Substitutions in an antibody Fv designed against elongation factor P

The target is elongation factor P from asterids, possibly a single domain of it: MEPDTYSQLEVPRHLFGESLVYLQDDMKVTVQLYDERPMSVSIPNRVTCTVAEAAQALKGSGPTPYKKVLLDNGLTVQVPAHIFAGDKIIVSTSDNSYVGRA

The starting Fv, with each chain numbered sequentially rather than by an antibody scheme, is: VH: EVQLQESGPGLVQPSQSLSITCTVSGFSPSIGFLHWVRQSPGKGLEWLGVIIPLSIKSYNAAFISRLSISKDNSKSQVFFKMNSLQTNDTAIYFCVRRLGPYVPFKYWGQGTLVTVSA VL: DVLMTQTPLSLPVSLGDQASISCRSSQTLLDSDGDNYLEWYLQKPGQSPKLLIYKASNLKSGVPDRFSGSGSGTDFTLKISRVEAADLGVYYCFQDNDISPTFGGGTKLEIK

The two are predicted to dock like this:
């Protein structure tokens, strides 16, 4: 028996706003209710994401400690140059920033 | 490599239910945005619905009364069920992946033809 | 729902011709970030749709530069400067306002 079959709360996806990109199954989310209806949601401040594509080095650029990469959830973040496709990283969900390797 | 493959019944009689399974590989449905789109001669492409992580779902309003999308992460499968089929539901049905909410549809299944005929 | 209206529905051409396809939306697709969230897809016979253009004017990697997209707000155009046999098929515009994604009705590009 699935553990949440009869107690599931239907949460409209628009309540997540920009946080929608971070969602993962089994993630703990906080839902504020009014009259048993979802009114707002919040997600954890830090989420582990996987890098899908790493940016190539830019021609003519000087030394740059950070580069843009695409995560497998569609988000683009700046990361240190040693981060490559397939790497797992920790992202701050409040400002969409790289925190560290996972 | 990301791959999606639909498996459906081919022929369905009017008033019956349609069930299609999308088997995915190269990613987990636990993080994927999995959409259903159909193509019919009369209406071209129509967006039908999506399932995203936490099993949150959105459906095209014209289909919400008869459409259900679900998934099983352990089998890497997404399920499409539509009740009360009529002949104008004859279409090619696609499962489609977007990387996230604001990026284009990148990965399409090959589609499965469903014919609704008495 | 955002209504997406494409014209023409059928566009017969000779190889080498310029082609132009229009898409109009019932609501603005211009976001507060200054980008127009409109996509163009090509579906060739027997194939799944493939992305050509995103954000109205950006070509997907690998799409030939004879394709171009333009427009803003509610009025958008896809142009092909010299049609090749590989360009034949049905073109769809698409928007996703994160509430009710919709496709245009399609434009069939075909040989005269």
């Amino acid at each position: 028996m699935e553990p949440d079959t009869y107690s599931q709360l239907e949460v409209p996806r628009h309540l997540f706003g920009e946080s929608l990109v971070y969602l993962q199954d089994d993630m703990k989310v906080t839902v504020q209710l009014y009259d048993e209806r979802p009114m707002s949601v919040s997600i954890p401040n830090r989420v582990t994401c996987t890098v899908a594509e790493a940016a190539q080095a830019l021609k003519g650029s000087g030394p740059t400690p950070y580069k843009k990469v695409l995560l497998d959830n569609g988000l683009t973040v700046q990361v240190p140059a040693h981060i490559f496709a397939g790497d797992k990283i920790i992202v701050s969900t409040s400002d969409n920033s790289y925190v560290g390797r996972a | 490599e990301v791959q999606l493959q639909e498996s459906g019944p081919g022929l369905v009689q009017p008033s019956q239910s349609l069930s299609i399974t999308c088997t995915v590989s190269g990613f987990s449905p636990s993080i994927g945005f999995l959409h259903w789109v159909r193509q019919s001669p009369g209406k071209g492409l129509e967006w039908l619905g999506v399932i995203i992580p936490l099993s949150i779902k959105s459906y095209n309003a014209a289909f919400i009364s008869r459409l259900s999308i679900s998934k099983d992460n352990s089998k890497s499968q997404v399920f499409f069920k539509m009740n009360s089929l009529q002949t104008n539901d004859t279409a090619i049905y696609f499962c489609v992946r977007r990387l996230g909410p604001y990026v284009p549809f990148k990965y399409w299944g090959q589609g499965t033809l469903v014919t609704v005929s008495a | 729902d955002v209504l997406m209206t494409q014209t023409p529905l059928s566009l017969p051409v000779s190889l080498g011709d310029q082609a132009s396809i229009s898409c109009r939306s019932s609501q603005t697709l211009l976001d507060s970030d200054g980008d127009n969230y409109l996509e163009w897809y090509l579906q060739k016979p027997g194939q799944s749709p493939k992305l050509l253009i995103y954000k109205a004017s950006n070509l997907k990697s690998g799409v030939p530069d004879r394709f171009s997209g333009s427009g803003s707000g509610t009025d958008f155009t896809l142009k092909i400067s010299r049609v090749e046999a590989a360009d034949l098929g049905v073109y769809y515009c698409f928007q996703d306002n994160d509430i009710s994604p919709t496709f245009g009705g399609g434009t069939k590009l075909e040989i005269k």

Every structure and effect on binding below is a computed estimate, presumably a reasonable one, and none has been measured.

Step 1 makes the heavy-chain substitution G32->N in CDR-H1, which is predicted to leave binding about the same. Glycine has no steady contact with the target, and asparagine only grazes target D72. Meanwhile heavy-chain I52 loses its packing against target L20. The starting design remains the reference, meaning the best design so far, on which each step is made and against which it is judged.

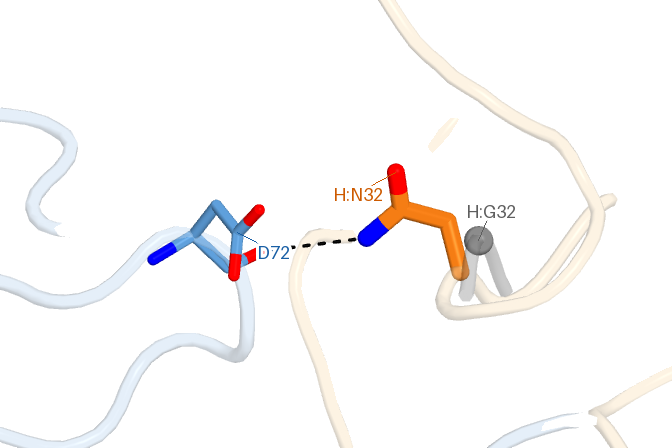
Heavy-chain G32->N is shown with the old residue in gray, the new side chain in orange and target D72 in blue. Each close-up shows one of several predicted models, with close polar atoms joined by dashes; the text counts only contacts that most of the models share.

In step 2, heavy-chain I52->M in CDR-H2 is computed to be neutral. Isoleucine rests against target L20, while the longer, more flexible methionine reaches both L20 and R13 of the target. Touching an additional residue brings no evident advantage here, and the reference keeps I52.

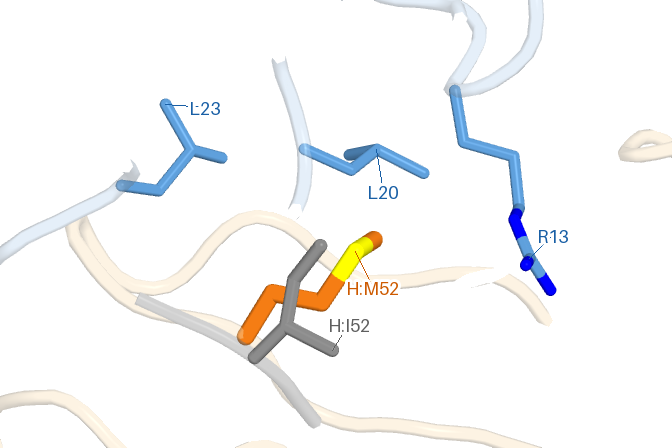
Heavy-chain I52->M is shown with target R13, L20 and L23.

Step 3, heavy-chain P29->L in CDR-H1, is predicted to boost binding. Proline and leucine both make only glancing contact with target D25, so the contacts do not explain the gain. Replacing proline frees the backbone and restores an amide hydrogen, which may help the loop position its neighboring residues. The design with L29 becomes the reference.

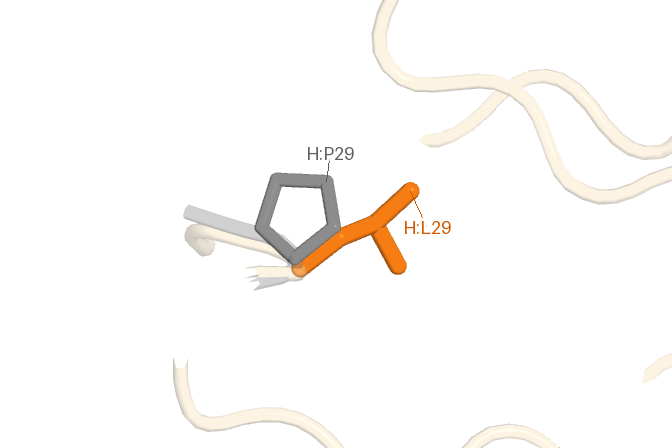
Heavy-chain P29->L is shown with no target residue close enough to draw.

Step 4 pairs heavy-chain I31->V with light-chain I99->V, and the calculation has no real preference between this design and the reference. Each substitution removes a methylene group. Heavy-chain I31 lies against target Q24 and D72, whereas valine reaches only Q24. In CDR-L3, the shorter side chain gives up a marginal contact with target R13. These contacts appear to matter little, at least when removed together, and neither substitution is kept.

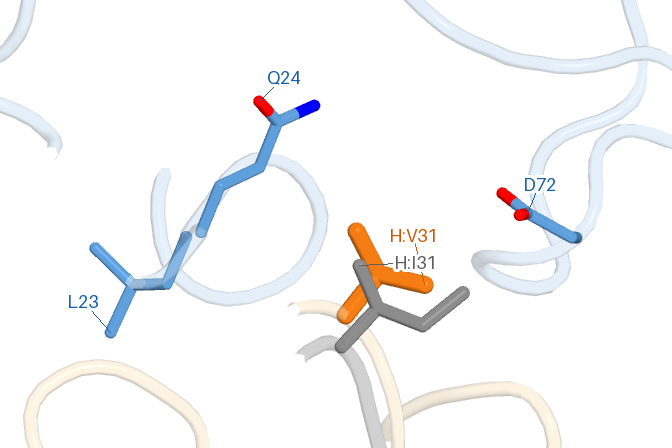
Heavy-chain I31->V appears beside target L23, Q24 and D72.

Heavy-chain L99->P in CDR-H3, step 5, is favored by the calculation. Leucine sits against target G74, while proline merely brushes target N73. Direct contact decreases, so it does not account for the result, and an effect on the shape of the loop is one possibility. P99 joins L29 in the reference.

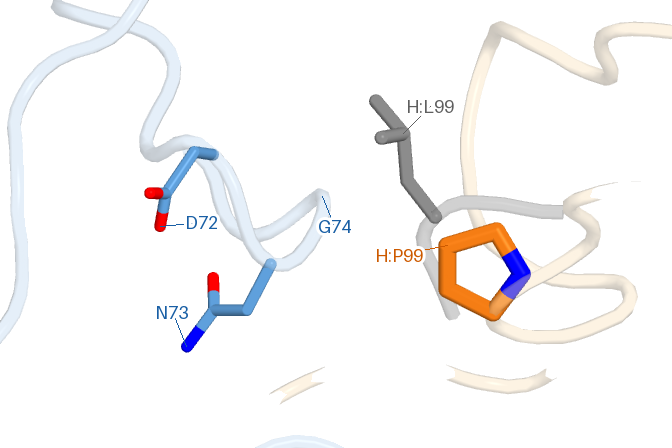
Heavy-chain L99->P is shown with target D72, N73 and G74.

Step 6 introduces heavy-chain S58->D in CDR-H2, with no appreciable change in predicted binding. Serine lies against target R13 and hydrogen bonds to it. Aspartate keeps the packing and replaces that bond with a salt bridge, and light-chain D96 also pairs with the same arginine. The charges are complementary, but the cost of stripping water from them may offset the attraction. The reference retains S58.

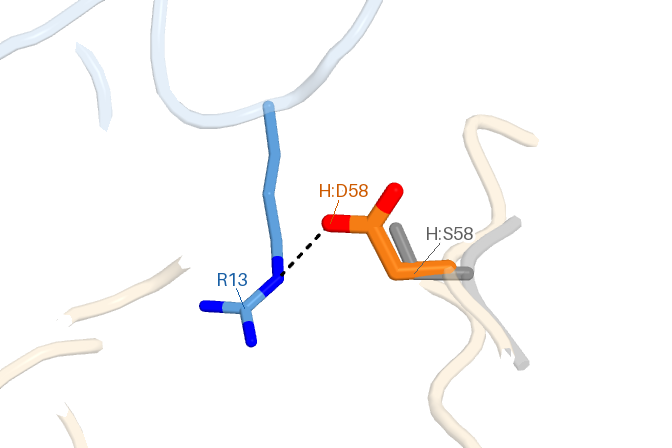
Heavy-chain S58->D is drawn next to target R13.

In step 7, heavy-chain F33->Y in CDR-H1 is predicted to diminish binding sharply. Phenylalanine makes a nonpolar contact with target L20. Tyrosine exchanges it for a hydrogen bond to the backbone of that residue, and heavy-chain R97 loses its hydrogen bond to the backbone of target D72. Accommodating the added hydroxyl plausibly shifts the ring away from a good hydrophobic fit. F33 stays.

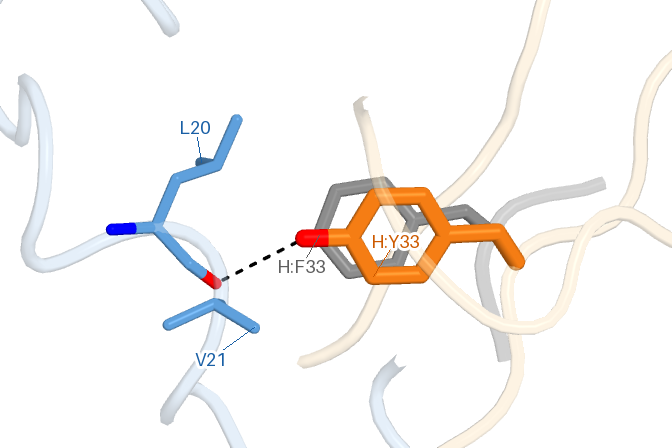
Heavy-chain F33->Y is shown with target L20 and V21.

Step 8, heavy-chain L54->S in CDR-H2, is computed to be strongly unfavorable. In the reference, leucine nestles against target D25 and V29 and makes a backbone hydrogen bond to D25. The serine variant cannot be placed reliably on the target, so its contacts are unknown. A small polar side chain presumably cannot supply the nonpolar surface that leucine offers here, and the substitution is dropped.

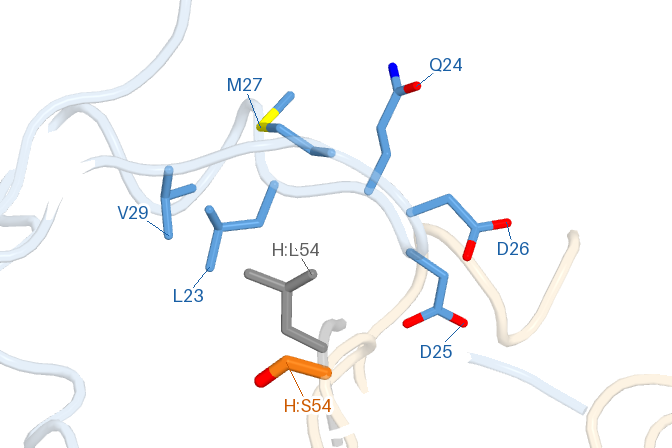
Heavy-chain L54->S, with the variant laid onto the earlier design's pose, is shown with target L23, Q24, D25, D26, M27 and V29.

Step 9 combines heavy-chain G32->N and P99->L, and the calculation disfavors the pair. N32 finds no steady partner, and L99 only skims target D72, N73 and G74. Light-chain D96 gains a salt bridge to target R13, but heavy-chain R97 no longer bonds to the backbone of target D72. The result is consistent with undoing step 5, although this comparison does not separate the two substitutions. The reference is unchanged.

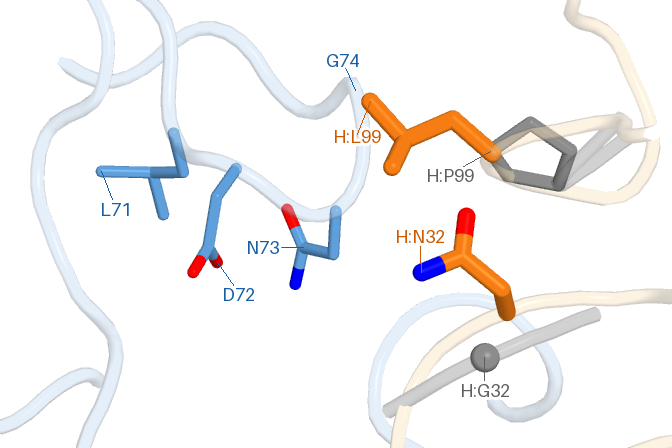
Heavy-chain P99->L and G32->N are shown with target L71, D72, N73 and G74.

Heavy-chain P99->F, step 10, is neither favored nor disfavored by the calculation. The aromatic ring settles against target D72 and G74, where proline has only a faint contact with target N73. Two very different side chains thus do about equally well, perhaps because added packing makes up for whatever proline contributes to loop shape. The reference keeps P99.

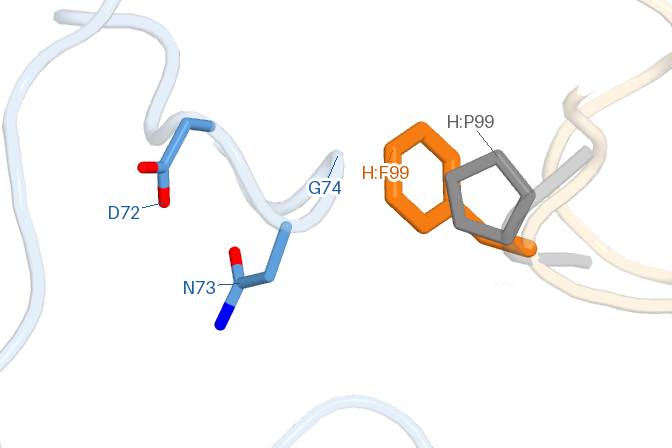
Heavy-chain P99->F appears with target D72, N73 and G74.

Step 11 makes heavy-chain L54->V, which is predicted to diminish binding. Valine preserves the backbone hydrogen bond to target D25 but loses the packing against target D25 and V29. New contacts elsewhere do not compensate: light-chain D96 forms a salt bridge with target R13, and light-chain D98 and I99 meet target H14. Together with the serine result, this suggests that the position needs reach as well as nonpolar character. L54 is retained.

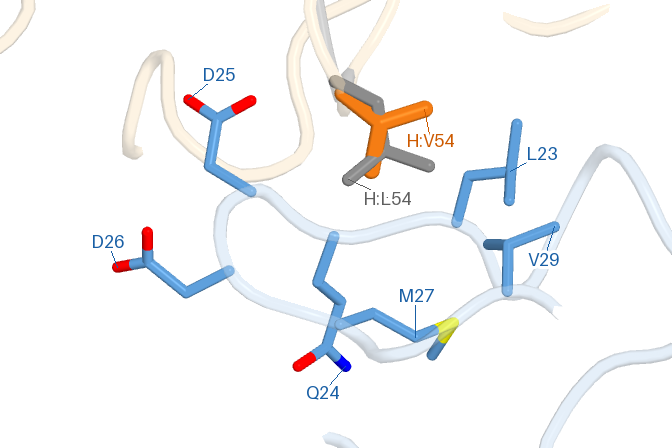
Heavy-chain L54->V is shown with target L23, Q24, D25, D26, M27 and V29.

In step 12, heavy-chain F33->Y together with S58->D is computed to be unfavorable. D58 again trades serine's hydrogen bond to target R13 for a salt bridge. Y33 again bonds to the backbone of target L20, this time while keeping the packing against it. The penalty is smaller than for tyrosine alone, so aspartate may soften it, but neither substitution is adopted at this step.

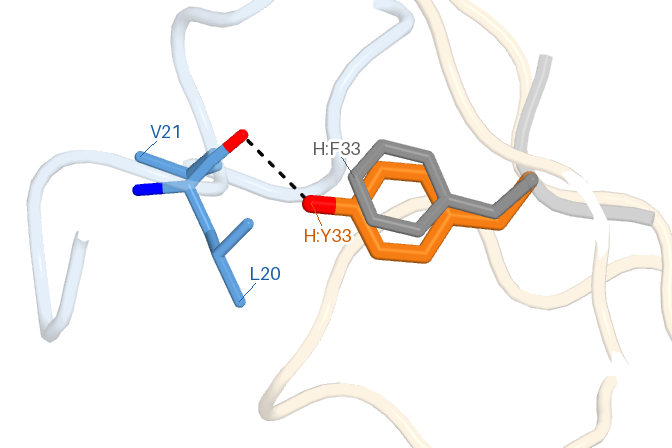
Heavy-chain F33->Y is drawn beside target L20 and V21.

Step 13 joins heavy-chain I31->V with F33->W and is disfavored by the calculation. Valine keeps target Q24 and loses target D72, as before, and tryptophan contacts target L20 as phenylalanine does. Heavy-chain L54 picks up target L23, while heavy-chain S58 loses its hydrogen bond to target R13. Since valine is tolerated in step 4, the bulkier ring is the likelier cause, though it is not tested alone. Both substitutions are discarded.

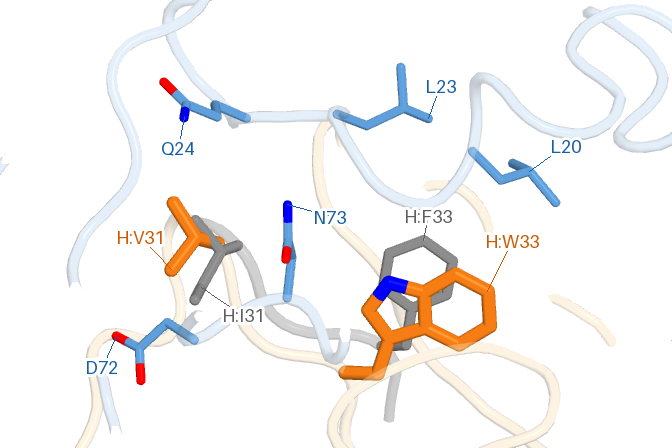
Heavy-chain I31->V and F33->W are shown with target L20, L23, Q24, D72 and N73.

Step 14, heavy-chain F105->L in CDR-H3, leaves predicted binding essentially unchanged. Neither side chain has steady contact with the target, so the changes at the interface are presumably indirect. Heavy-chain P53 gains packing against target D25 and light-chain D96 pairs with target R13, while heavy-chain R97 loses its bond to the backbone of target D72. F105 remains in the reference.

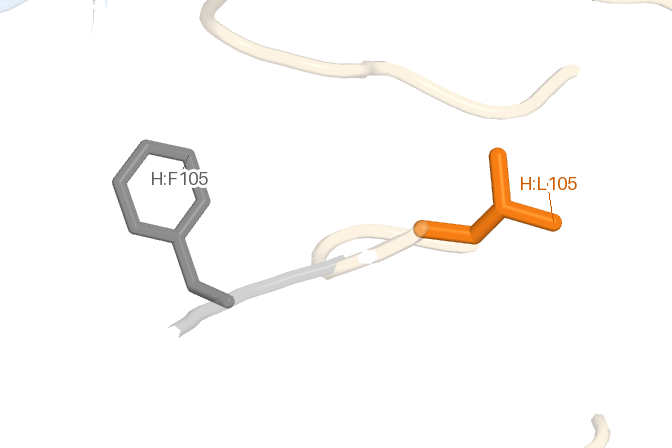
Heavy-chain F105->L is shown with the old binder laid onto the new pose and no target residue near enough to draw.

In step 15, heavy-chain S58->D and R98->Q together are predicted to boost binding. D58 stays against target R13 and forms a salt bridge in place of serine's hydrogen bond. Position 98, in CDR-H3, has no steady target contact as either arginine or glutamine. Heavy-chain P53 and L54 gain packing against target D25 and L23 respectively, and the bond from heavy-chain R97 to the backbone of target D72 is lost. Because S58->D alone is neutral on the same reference, the gain appears to require R98->Q, by itself or in concert with the aspartate. Removing a positive charge may alter how CDR-H3 sits. Both substitutions enter the reference.

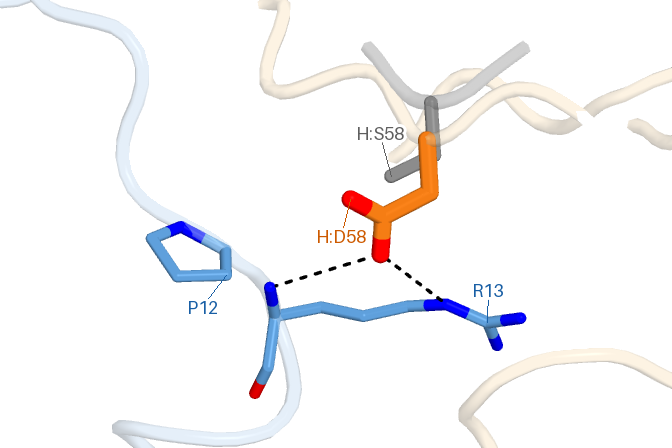
Heavy-chain S58->D is shown with target P12 and R13.

Step 16 makes heavy-chain G100->Q and P101->M in CDR-H3, a pair that the calculation strongly disfavors. Where glycine just grazes target N73, glutamine lies against target N73 and G74 and hydrogen bonds to the G74 backbone. Proline covers target L20 and V21, whereas methionine leaves V21 and spreads over target G17, E18 and L20. Glycine and proline often define a tight turn, so the new contacts may come at the expense of loop shape. The two effects cannot be separated, and neither substitution is kept.

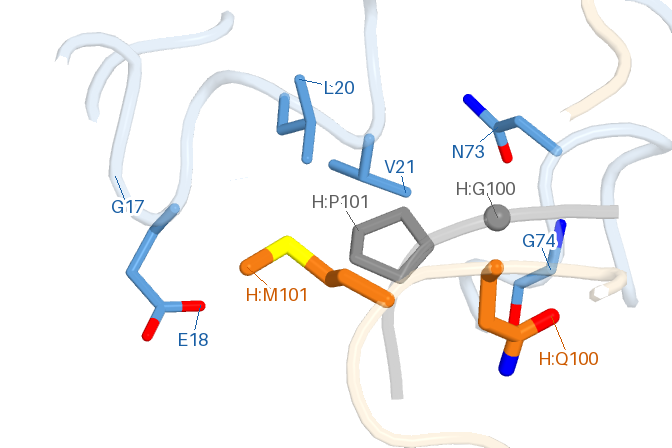
Heavy-chain P101->M and G100->Q are shown with target G17, E18, L20, V21, N73 and G74.

Step 17 applies heavy-chain G32->N and P99->L to the current reference, and the pair is computed to be favorable. Unlike glycine, which has no steady contact, N32 hydrogen bonds to the backbone of target D72. L99 rests against target G74, replacing proline's light contacts with target D72, N73 and G74. Heavy-chain P53 and L54 lose their packing against target D25. The same pair is unfavorable in step 9, and the backgrounds differ only by heavy-chain S58->D and R98->Q, which may let the asparagine reach its partner. This design becomes the reference.

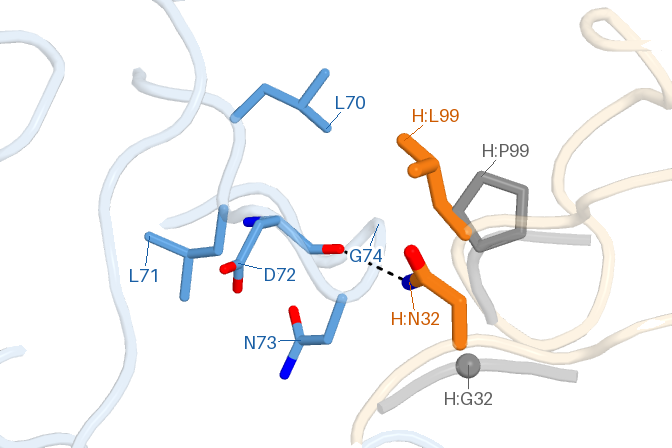
Heavy-chain P99->L and G32->N appear with target L70, L71, D72, N73 and G74.

Heavy-chain F33->L, step 18, is predicted to diminish binding. Leucine loses phenylalanine's contact with target L20 and finds no steady replacement. Heavy-chain I52 comes against target L20 and heavy-chain L54 regains its packing against target D25, without making up the difference. Hydrophobicity alone seems insufficient at this position, and F33 stays.

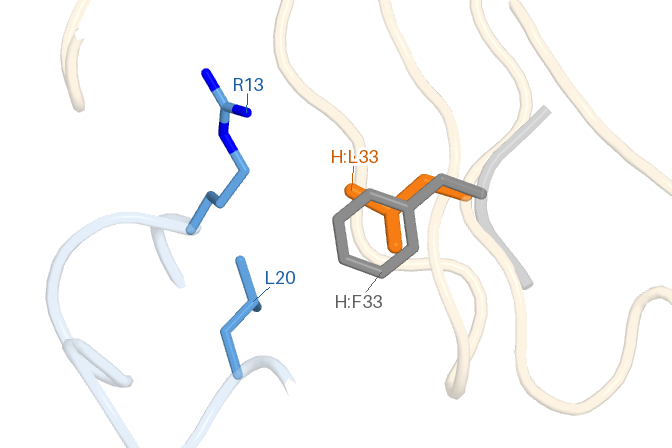
Heavy-chain F33->L is shown with target R13 and L20.

The best design overall comes from step 17. It is predicted to bind far better than the start, and its interface is modelled with confidence. It carries heavy-chain P29->L, G32->N, S58->D and R98->Q, with heavy-chain position 99 back at leucine and the light chain unchanged.

Its sequence is: VH: EVQLQESGPGLVQPSQSLSITCTVSGFSLSINFLHWVRQSPGKGLEWLGVIIPLSIKDYNAAFISRLSISKDNSKSQVFFKMNSLQTNDTAIYFCVRQLGPYVPFKYWGQGTLVTVSA VL: DVLMTQTPLSLPVSLGDQASISCRSSQTLLDSDGDNYLEWYLQKPGQSPKLLIYKASNLKSGVPDRFSGSGSGTDFTLKISRVEAADLGVYYCFQDNDISPTFGGGTKLEIK

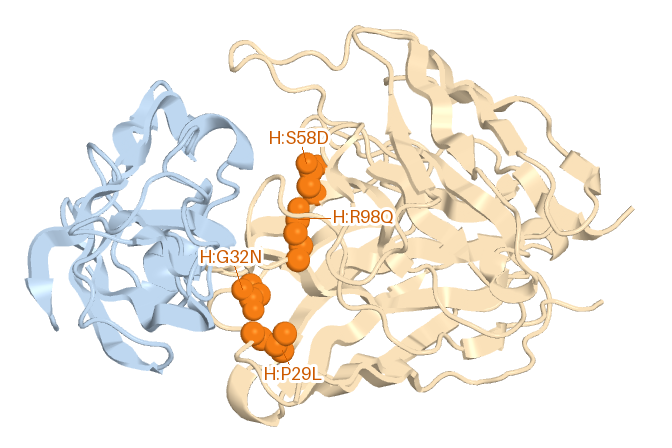
The whole final complex is shown with the target in pale blue, the binder in pale orange and the side chains that differ from the start as orange spheres.

Against this target, the predictions favor closely fitted nonpolar side chains at heavy-chain positions 33 and 54. Phenylalanine at 33 suits target L20 better than tyrosine, leucine or, probably, tryptophan. Leucine at 54 reaches target L23 and V29, and shorter replacements are disfavored. Heavy-chain P101 covers target L20 and V21 and is best kept together with its neighbor G100.

Around these, the favored design supplies polar partners. Target D25 is held by the backbone of heavy-chain S30 and L54 and by heavy-chain framework residues K71 and N73. Target R13 meets the acidic heavy-chain D58 and light-chain D98, and the backbone of target D72 bonds to heavy-chain N32. The predictions also favor leucine over proline at heavy-chain 29, the heavy-chain pair D58 and Q98, and, once that pair is present, heavy-chain N32 with L99. They argue against giving up nonpolar fit or the glycine and proline of CDR-H3 in exchange for an extra hydrogen bond.